Interviewer: The target is a putative N-acetyltransferase from Rubrivivax, and the binder is a small helical protein. Here are the two chains.
Target sequence: MTQHTPPALEVRPARPEDRALVEAMMVPYLRGFGAEAPYPGLERYGSDARCTALLLWLDGAAGGFALLEQVDAGTTELVEFYVAAQHRHQGCGRRAAEAVFALRPGRWRVGVRQDNGPALVFWRAVLAGKPGLTVREHARPPAWIYEFDASF
Starting binder sequence: MLTENEKDEEKAEEAVKMFKAWAEGKLPPELVEKVLSTKDPRELLKAAEEFLEWIRGPEGEQYDYKILRRVAAILENLRKILKRLIKREEEKQ

A model of the two together, with the target as the first chain:
């Protein structure tokens, strides 16, 4: 059994110079949903105080991103979340998701398409594995909506 | 090189192309066609606003909310651009 050191992870706001990295990673992310167009409204994630883009930095290189929106007082939605394919089997996705939630204590919302089995398995595992976390799951077809409070 | 009007005209054209890419084949074709077939800024603004109202209404609930969110973002951007174009034309009078 070979022991591996987990990749160093830094989660930070995307800067203006990081826009190209987010745009590049958005292509494979959207292609997974059958979309071939640029992400609409990405410019808001640098100019609107309610919209935040985060860069997931893994071992000194861009390895993913997250888009956050403040949807009401005290509630943040994780609108988009991407970890590059080369990092998905190293636990980096779970670590990144936990780090993102830790940046904003409070209420969270995550929507996952009902036909996206891998994403459902991932999010359920992330949320179920967090001690003290009460998660509400409800349907808004074609998605499941997960709501929880990460302020404890 | 480009005037502010010419810049906004280009942005509106790009917004309509992006709208087509995200909405066509996924949302009701009659509503989509109203946006794609309209060139006049005032009529296009009306079409965009009607689509946004439809998205917020009960009929939108049966469609993928992420698609609706992305299309709404496109249409809100288009609406802002068109309002600028219309305002500038009115100020010339």
């Amino acid at each position: 059994m070979t022991q591996h050191t987990p990749p160093a992870l830094e989660v930070r706001p995307a800067r203006p110079e990081d826009r190209a990295l987010v745009e590049a990673m958005m292509v494979p992310y959207l292609r997974g949903f059958g979309a071939e167009a640029p992400y609409p409204g990405l410019e808001r994630y640098g100019s609107d105080a309610r919209c935040t883009a985060l860069l997931l930095w893994l071992d000194g290189a861009a390895g993913g991103f997250a888009l956050l929106e403040q949807v009401d007082a005290g509630t943040t939605e994780l609108v988009e979340f991407y970890v590059a394919a080369q990092h998905r089997h190293q636990g980096c996705g779970r670590r990144a998701a936990e780090a993102v939630f830790a940046l904003r204590p409070g209420r969270w919302r995550v929507g996952v398409r009902q036909d996206n089995g891998p994403a459902l398995v991932f999010w359920r595992a992330v949320l179920a594995g967090k001690p003290g976390l009460t998660v509400r799951e409800h349907a808004r077809p074609p998605a499941w909506i997960y709501e929880f409070d990460a302020s404890f | 090189m480009l005037t502010e009007n010419e810049k906004d005209e280009e942005k509106a054209e790009e917004a309509v192309k992006m709208f087509k890419a995200w909405a066509e084949g996924k949302l009701p074709p009659e509503l989509v066609e109203k946006v794609l077939s309209t060139k006049d800024p005032r009529e296009l603004l009306k079409a965009a606003e009607e689509f946004l109202e439809w998205i917020r209404g009960p009929e939108g609930e049966q469609y993928d909310y992420k698609i609706l969110r992305r299309v709404a973002a496109i249409l809100e951007n288009l609406r802002k651009i068109l309002k600028r174009l219309i305002k500038r034309e009115e100020e010339k009078q």
How does the starting design sit?

Designer: Helices 1 and 5 do most of the work. On helix 1, the binder's M18 and W22 lie against a target loop around P38 and P40, with W22 also reaching L30, A35 and A37. On helix 5, R69 and R70 form salt bridges with the target's E77 and E80, Y65 packs on G111, A143 and I145, and K66 hydrogen-bonds to the backbone of G111. Between them, the backbones of E61 and Y63 hold the target's R140, while D64 pairs with R113. All of this, structures and outcomes alike, is computed from predicted models of the interface; none of it is measured, and whether any design really binds is unknown.

Interviewer: Trial 1 makes three substitutions: W22->R/Y63->S/N77->Y. What happens?

Designer: Predicted binding is reduced, so the starting design remains the working design. W22 packs on the target's L30, A35, A37 and P40, and its side chain hydrogen-bonds to the backbone of P38. Y63 offers only a backbone bond to R140, and N77 has no steady contact. The variant's modelled pose is too uncertain to read new contacts. A likely factor is that arginine puts charge where a broad aromatic ring covers a greasy patch, though the three substitutions aren't separated.

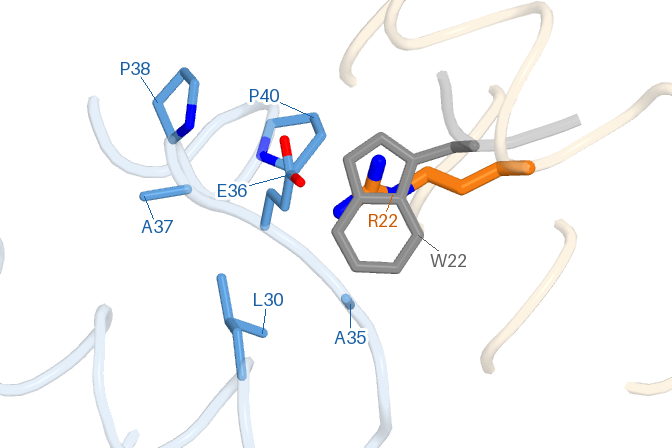
Close-up of W22->R, with the old side chain in gray, the new one in orange and the target's L30, A35, E36, A37, P38 and P40 in blue. The close-ups each come from a single predicted structure, whose polar contacts are dashed; the discussion ignores those that don't recur across predictions.

Interviewer: Trial 2 stays on helix 5 with R70->L/I74->Y. How does it compare?

Designer: Predicted binding is weaker, and the working design stands. R70 packs on the target's Y39 and P40 and forms a salt bridge with E80; I74 packs on P40. The new pose isn't reliable enough to show what replaces them. Leucine can still be greasy against the proline but has no polar group to offer E80, which probably hurts. The tyrosine's share is unknown.

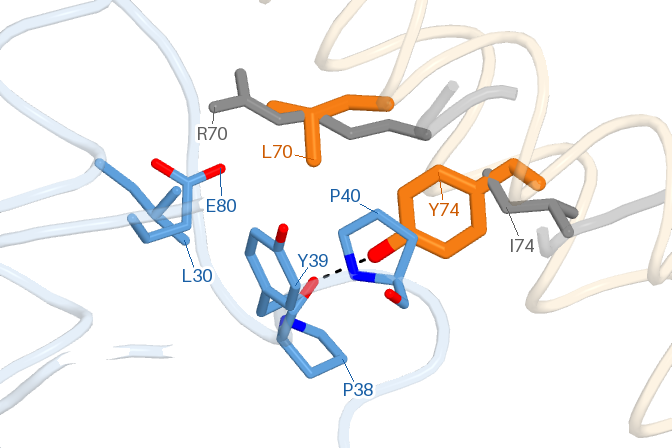
Close-up of R70->L and I74->Y beside the target's L30, P38, Y39, P40 and E80.

Interviewer: Trial 3 enlarges one small residue and reshapes another: A21->I/L68->I. Is there an effect?

Designer: Yes, predicted binding is reduced, and neither substitution is kept. In the working design A21 only grazes the target's A37, and L68 only grazes R140. With so little contact to lose and no dependable pose afterwards, the contacts don't explain the drop.

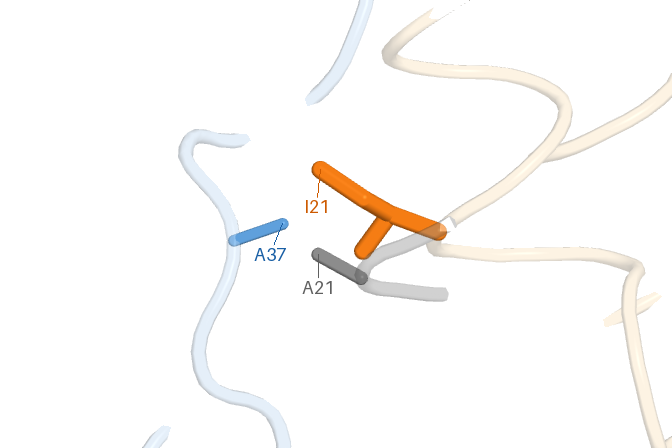
Close-up of A21->I near the target's A37.

Interviewer: Trial 4 swaps a greasy residue for a polar one and a charged residue for an aromatic one: M18->Q/K66->F. Where does that land?

Designer: Predicted binding is improved, and this becomes the working design. K66 has a single hydrogen bond to the backbone of the target's G111; F66 instead packs across G111, V112, R113, P142 and A143. Q18 touches P38 and P40 more lightly than M18 did. The whole pose shifts: E76 now packs on R44 and K80 pairs with D48, while W22 loses L30 and A35 and D64 loses its salt bridge with R113. The ring's wider coverage plausibly helps, but the pair is tested together.

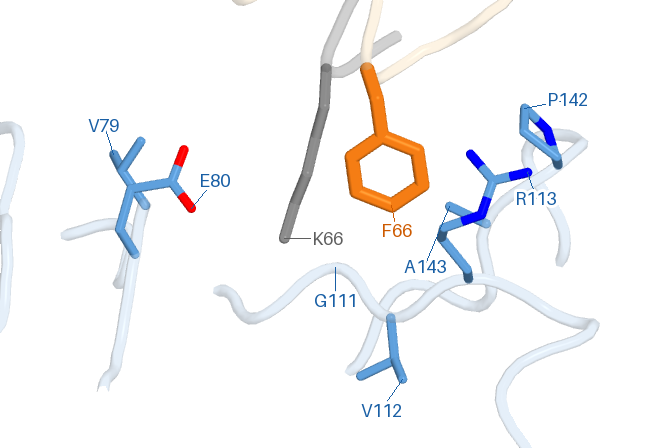
Close-up of K66->F with the target's V79, E80, G111, V112, R113, P142 and A143.

Interviewer: Trial 5 substitutes that new phenylalanine and a neighbor: F66->W/R70->V. What do the predictions say?

Designer: Predicted binding is much weaker, so F66 and R70 stay. F66 covers the patch from the target's G111 to A143, and R70 holds E80 while packing on Y39 and P40. No trustworthy pose emerges for the variant. Valine is short and uncharged, so it can't replace the salt bridge; tryptophan may also be too bulky for the phenylalanine's place, but the trial can't divide the blame.

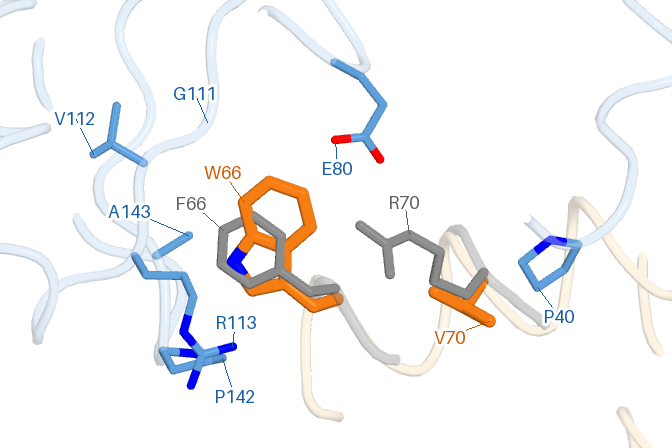
Close-up of F66->W and R70->V with the target's P40, E80, G111, V112, R113, P142 and A143.

Interviewer: Trial 6 is gentler in chemistry: R69->K/E76->Q. Does it matter?

Designer: Predicted binding is unchanged, and the working design is kept as it was. K69 retains the salt bridge with the target's E77, as expected when one positive side chain replaces another. Q76 makes a lighter contact with R44 than E76 did, at no visible cost.

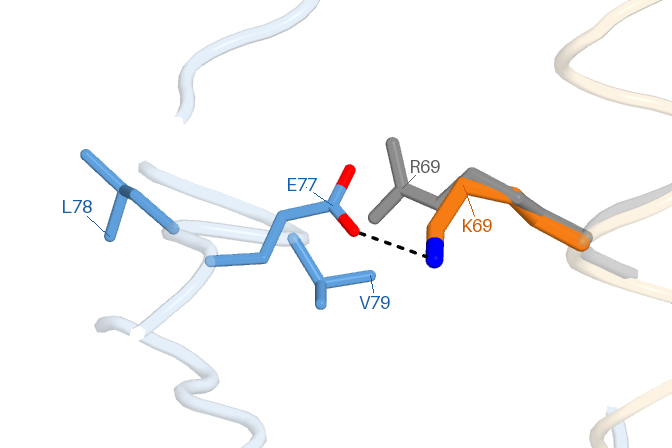
Close-up of R69->K with the target's E77, L78 and V79.

Interviewer: Trial 7 adds a hydroxyl to one residue and removes a charge from another: F66->Y/K80->Q. Which way does it go?

Designer: Neither way: predicted binding stays level, and the substitutions aren't carried forward. Y66 still packs on the target's R113, P142 and A143, and its side chain hydrogen-bonds to the backbone of G111, V112 and R113. Meanwhile Q80 loses the salt bridge with D48, and the binder's R79 comes near the target's R50, a like charge. Gains and losses may roughly cancel.

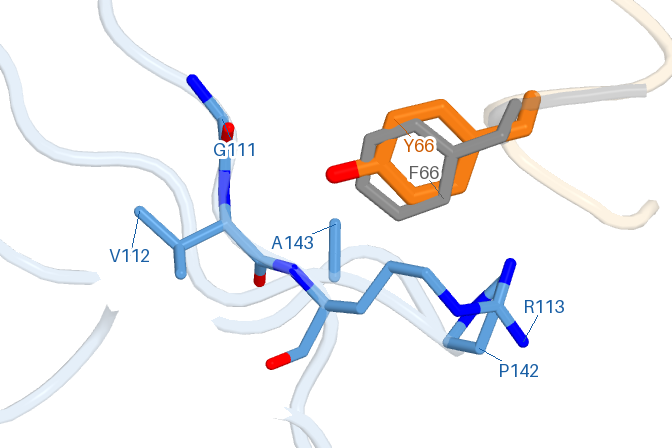
Close-up of F66->Y with the target's G111, V112, R113, P142 and A143.

Interviewer: Trial 8 has the same tyrosine in different company: D64->E/F66->Y/E76->Y. Is the result similar?

Designer: No, predicted binding is far weaker, and the working design stays. D64 packs on the target's P142, F66 on the G111 to A143 patch, and E76 on R44; the variant gives no reliable replacement for these contacts. Since tyrosine at 66 is tolerated in trial 7, suspicion shifts toward the longer acid at 64 or the loss of charge at 76, without settling which.

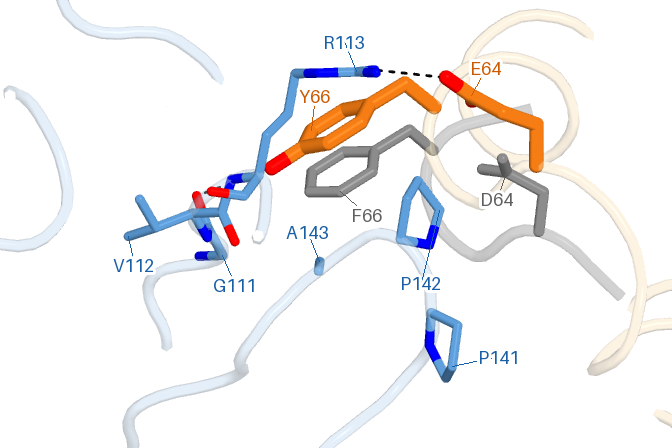
Close-up of F66->Y and D64->E with the target's G111, V112, R113, P141, P142 and A143.

Interviewer: Trial 9 touches both main helices: W22->Y/R69->K/R70->W. What is the outcome?

Designer: Predicted binding is improved, and all three substitutions enter the working design. W70 packs on the target's L30, A35, Y39 and P40 and hydrogen-bonds to E80, where R70 had a salt bridge and reached only Y39 and P40. Y22 keeps the packing on P40, and K69 keeps the salt bridge with E77. Q18 now hydrogen-bonds through its side chain to the backbone of P38, though E76 loses R44 and K80 loses D48. The large aromatic at 70 is a likely contributor, being both greasy and able to hydrogen-bond, but it isn't tested alone.

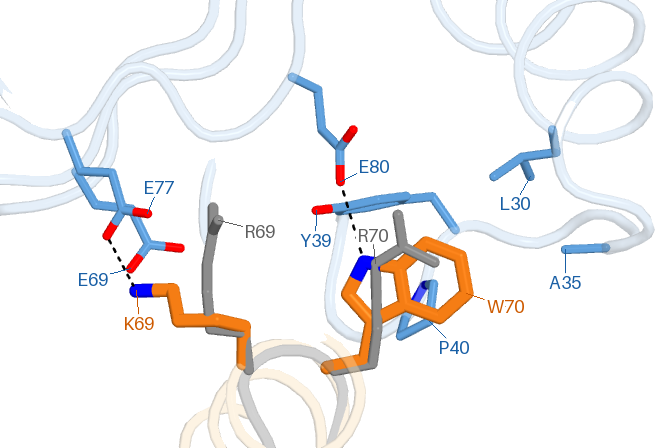
Close-up of R70->W and R69->K with the target's L30, A35, Y39, P40, E69, E77 and E80.

Interviewer: Trial 10 changes charge in three places: Q18->E/K69->H/E76->F. How does the design fare?

Designer: Badly: predicted binding is much weaker, and nothing is adopted. Q18 bonds to the backbone of the target's P38 and packs on P40, K69 pairs with E77, and E76 only skims R44 and R50. The resulting pose is unclear. Histidine is usually less positively charged than lysine, so it's probably a poorer partner for E77, but the other two changes may contribute.

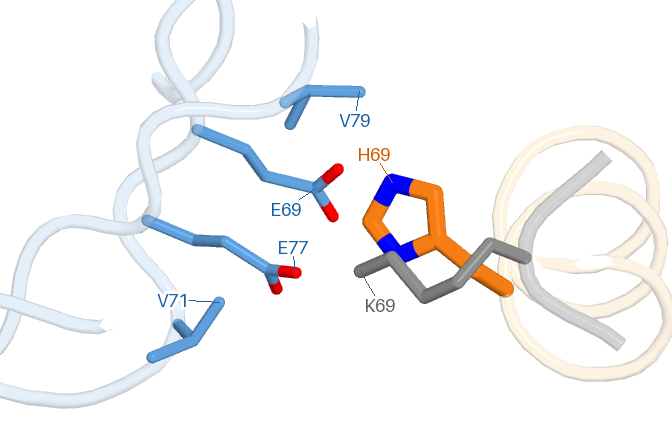
Close-up of K69->H with the target's E69, V71, E77 and V79.

Interviewer: Trial 11 replaces two aromatics with flexible greasy residues: Y63->M/F66->L. Can they stand in?

Designer: Not in this pairing; predicted binding is far weaker, and both aromatics remain. Y63 has only light contact with the target's R140 and P141, whereas F66 packs on G111, V112, R113, P142 and A143. Although the new pose is unresolved, leucine's smaller, non-aromatic side chain probably covers that patch less well.

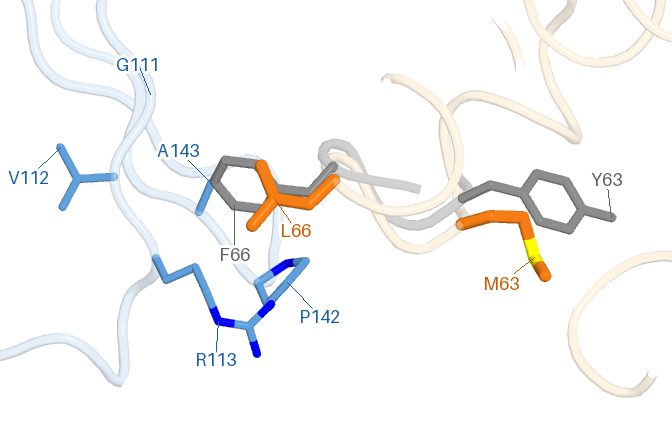
Close-up of F66->L and Y63->M with the target's G111, V112, R113, P142 and A143.

Interviewer: Trial 12 combines Y22->R/Y63->F/D64->E. What follows?

Designer: Predicted binding drops sharply, so the working design is untouched. Y22 packs on the target's P40, D64 packs on P142, and Y63 lightly meets R140 and P141. What the variant does instead can't be read with confidence. Arginine again brings charge to a spot that uses an aromatic ring, a plausible but unisolated cause.

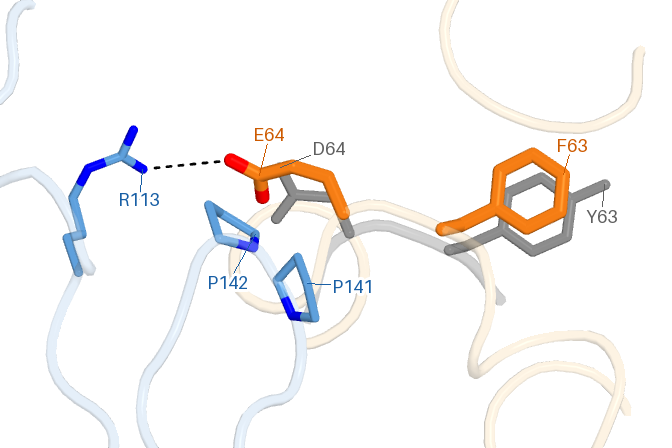
Close-up of D64->E and Y63->F with the target's R113, P141 and P142.

Interviewer: Trial 13 moves further along helix 5, with N77->E/K80->M. Does that end of the helix matter?

Designer: It appears to: predicted binding is improved, and both substitutions join the working design. N77 packs on the target's G41, E43 and R44 and hydrogen-bonds to E43. The binder's E77 keeps G41 and E43 and hydrogen-bonds through its side chain to the backbone of L42 and E43, despite E43's like charge nearby. M80 packs on R44, while K80 had only slight contact with S47 and D48. The extra backbone bonding may outweigh the repulsion, though methionine could share the credit.

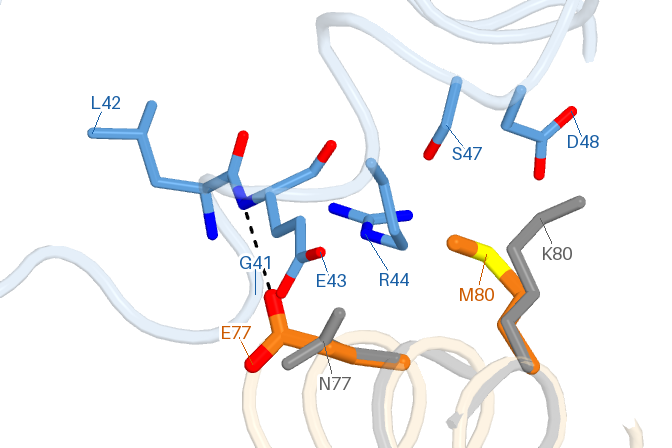
Close-up of N77->E and K80->M with the target's G41, L42, E43, R44, S47 and D48.

Interviewer: Trial 14 includes two charge reversals: K11->E/Q18->N/E61->K. What changes?

Designer: Predicted binding is much weaker, and the working design holds. K11 loses its salt bridge with the target's E43 and becomes a glutamate facing a like charge. N18, one carbon shorter than glutamine, loses both the bond to P38's backbone and the packing on P40. K61 still bonds to R140 through its backbone, and W70 loses A35 and E80. Repulsion at E43 and the shortened reach at 18 are both likely contributors.

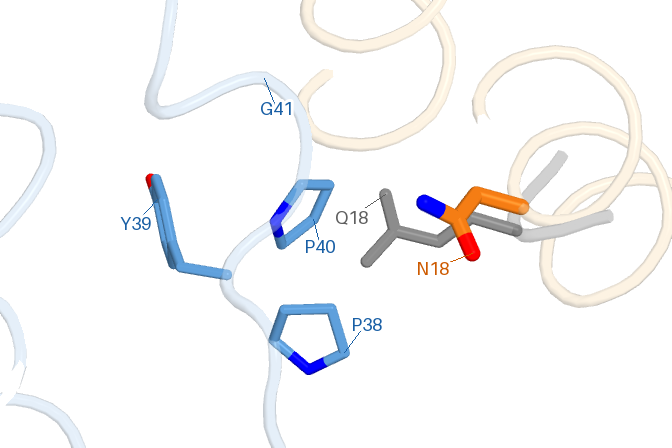
Close-up of Q18->N with the target's P38, Y39, P40 and G41.

Interviewer: Trial 15 is Y22->L/E61->D/M80->I. Are these close enough replacements?

Designer: Not quite: predicted binding is reduced, and none is kept. L22 meets the target's P40 only lightly, and Q18 loses its packing there too. D61 preserves the backbone bond to R140, and I80 still packs on R44. The weakened cover over P40 is the clearest loss, perhaps because leucine lacks tyrosine's ring.

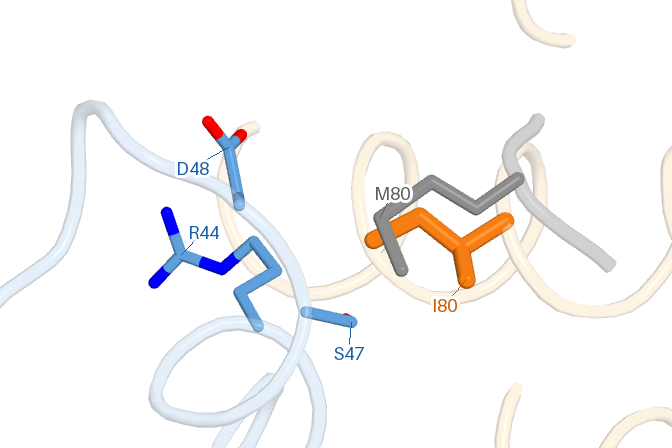
Close-up of M80->I with the target's R44, S47 and D48.

Interviewer: Trial 16 brings D64->E/F66->Y/K69->E. What is the verdict?

Designer: Predicted binding is far weaker, and the working design survives intact. D64 packs on the target's P142, F66 covers G111 to A143, and K69 pairs with E77. No dependable pose shows their replacements. A glutamate at 69 would bring negative charge toward the target's E77, so repulsion is a reasonable suspect, alongside the change at 64.

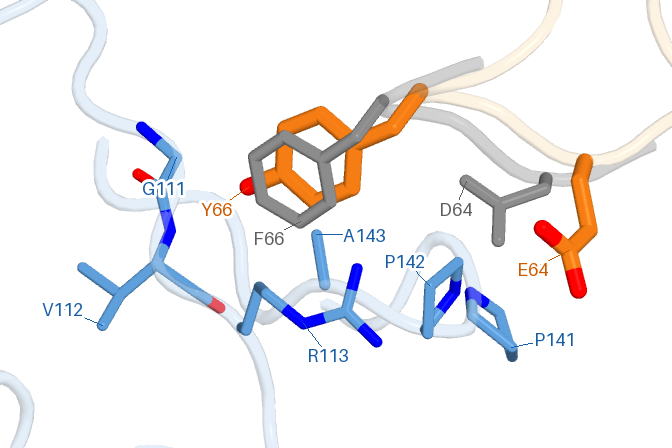
Close-up of F66->Y and D64->E with the target's G111, V112, R113, P141, P142 and A143.

Interviewer: Trial 17 tries G60->Q/L68->F/E77->D. How does it score against the working design?

Designer: Much lower: predicted binding is far weaker, and the substitutions are dropped. Yet D77 still packs on the target's G41 and E43, and its side chain bonds to the backbone of L42, E43 and R44. Q60 keeps its backbone bond to R140, and F68 has no steady contact. W70 loses L30 and A35, but the contacts don't show which substitution causes that or fully explain so large a fall.

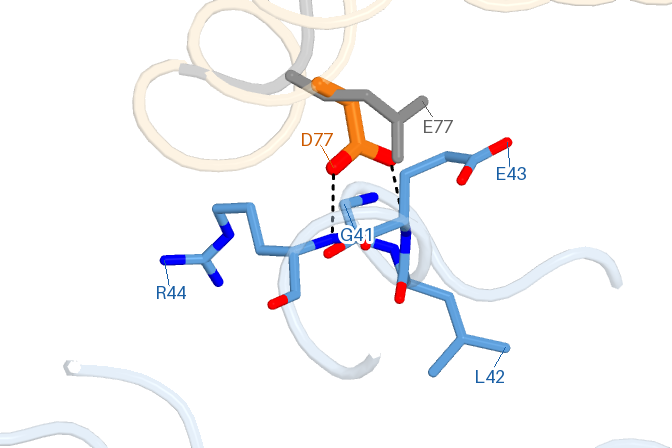
Close-up of E77->D with the target's G41, L42, E43 and R44.

Interviewer: Trial 18 alters two helix 1 positions, N5->S/A21->K. Any difference?

Designer: None to speak of: predicted binding is unchanged, and the working design isn't replaced. Neither position has steady contact with the target before or after, which fits the flat result. The binder's R56 does come near the target's R50, a like charge, without visible penalty.

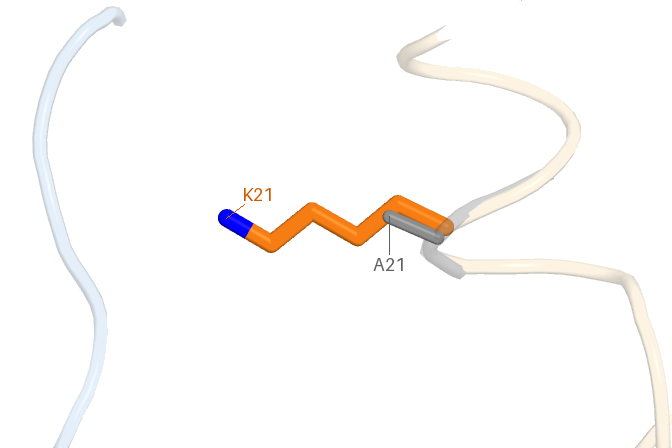
Close-up of A21->K, where no target residue is close enough to be drawn.

Interviewer: Which design is best overall, then?

Designer: The one from trial 13, whose predicted binding is far stronger than the starting design's.
Final binder sequence: MLTENEKDEEKAEEAVKQFKAYAEGKLPPELVEKVLSTKDPRELLKAAEEFLEWIRGPEGEQYDYFILKWVAAILEELRMILKRLIKREEEKQ

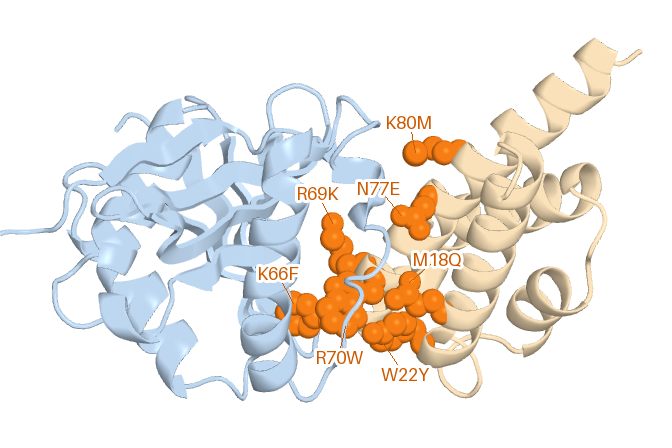
The whole final complex, with the target in pale blue, the binder in pale orange and the side chains that differ from the start as orange spheres.

Interviewer: What does this target want from a binder?

Designer: The predictions favor aromatic cover over two greasy areas. At 66, phenylalanine spans G111 to A143; tyrosine is tolerated in one pairing, while tryptophan and leucine appear only in much weaker combinations. At 70, tryptophan joins L30, A35, Y39 and P40 to a hydrogen bond with E80; leucine and valine, which can't make that bond, accompany losses. At 22, an aromatic ring suits P40, and arginine or leucine does not seem to.

Charge should complement the target. Lysine or arginine at 69 suits E77, whereas histidine and glutamate fall in much weaker sets. Lysine at 11 suits E43. At 18, glutamine reaches P38's backbone, and asparagine appears too short. At 77, glutamate works well with the backbone of L42 and E43, and methionine at 80 packs on R44, though those two arrive together.

Positions 60, 61 and 63 hold R140 through their backbones, so that turn's shape probably matters more than its side chains. Aspartate at 64 is best left alone: glutamate there appears only in much weaker designs, always with other changes. Such shared blame applies to most of these lessons, so they are leanings to test singly.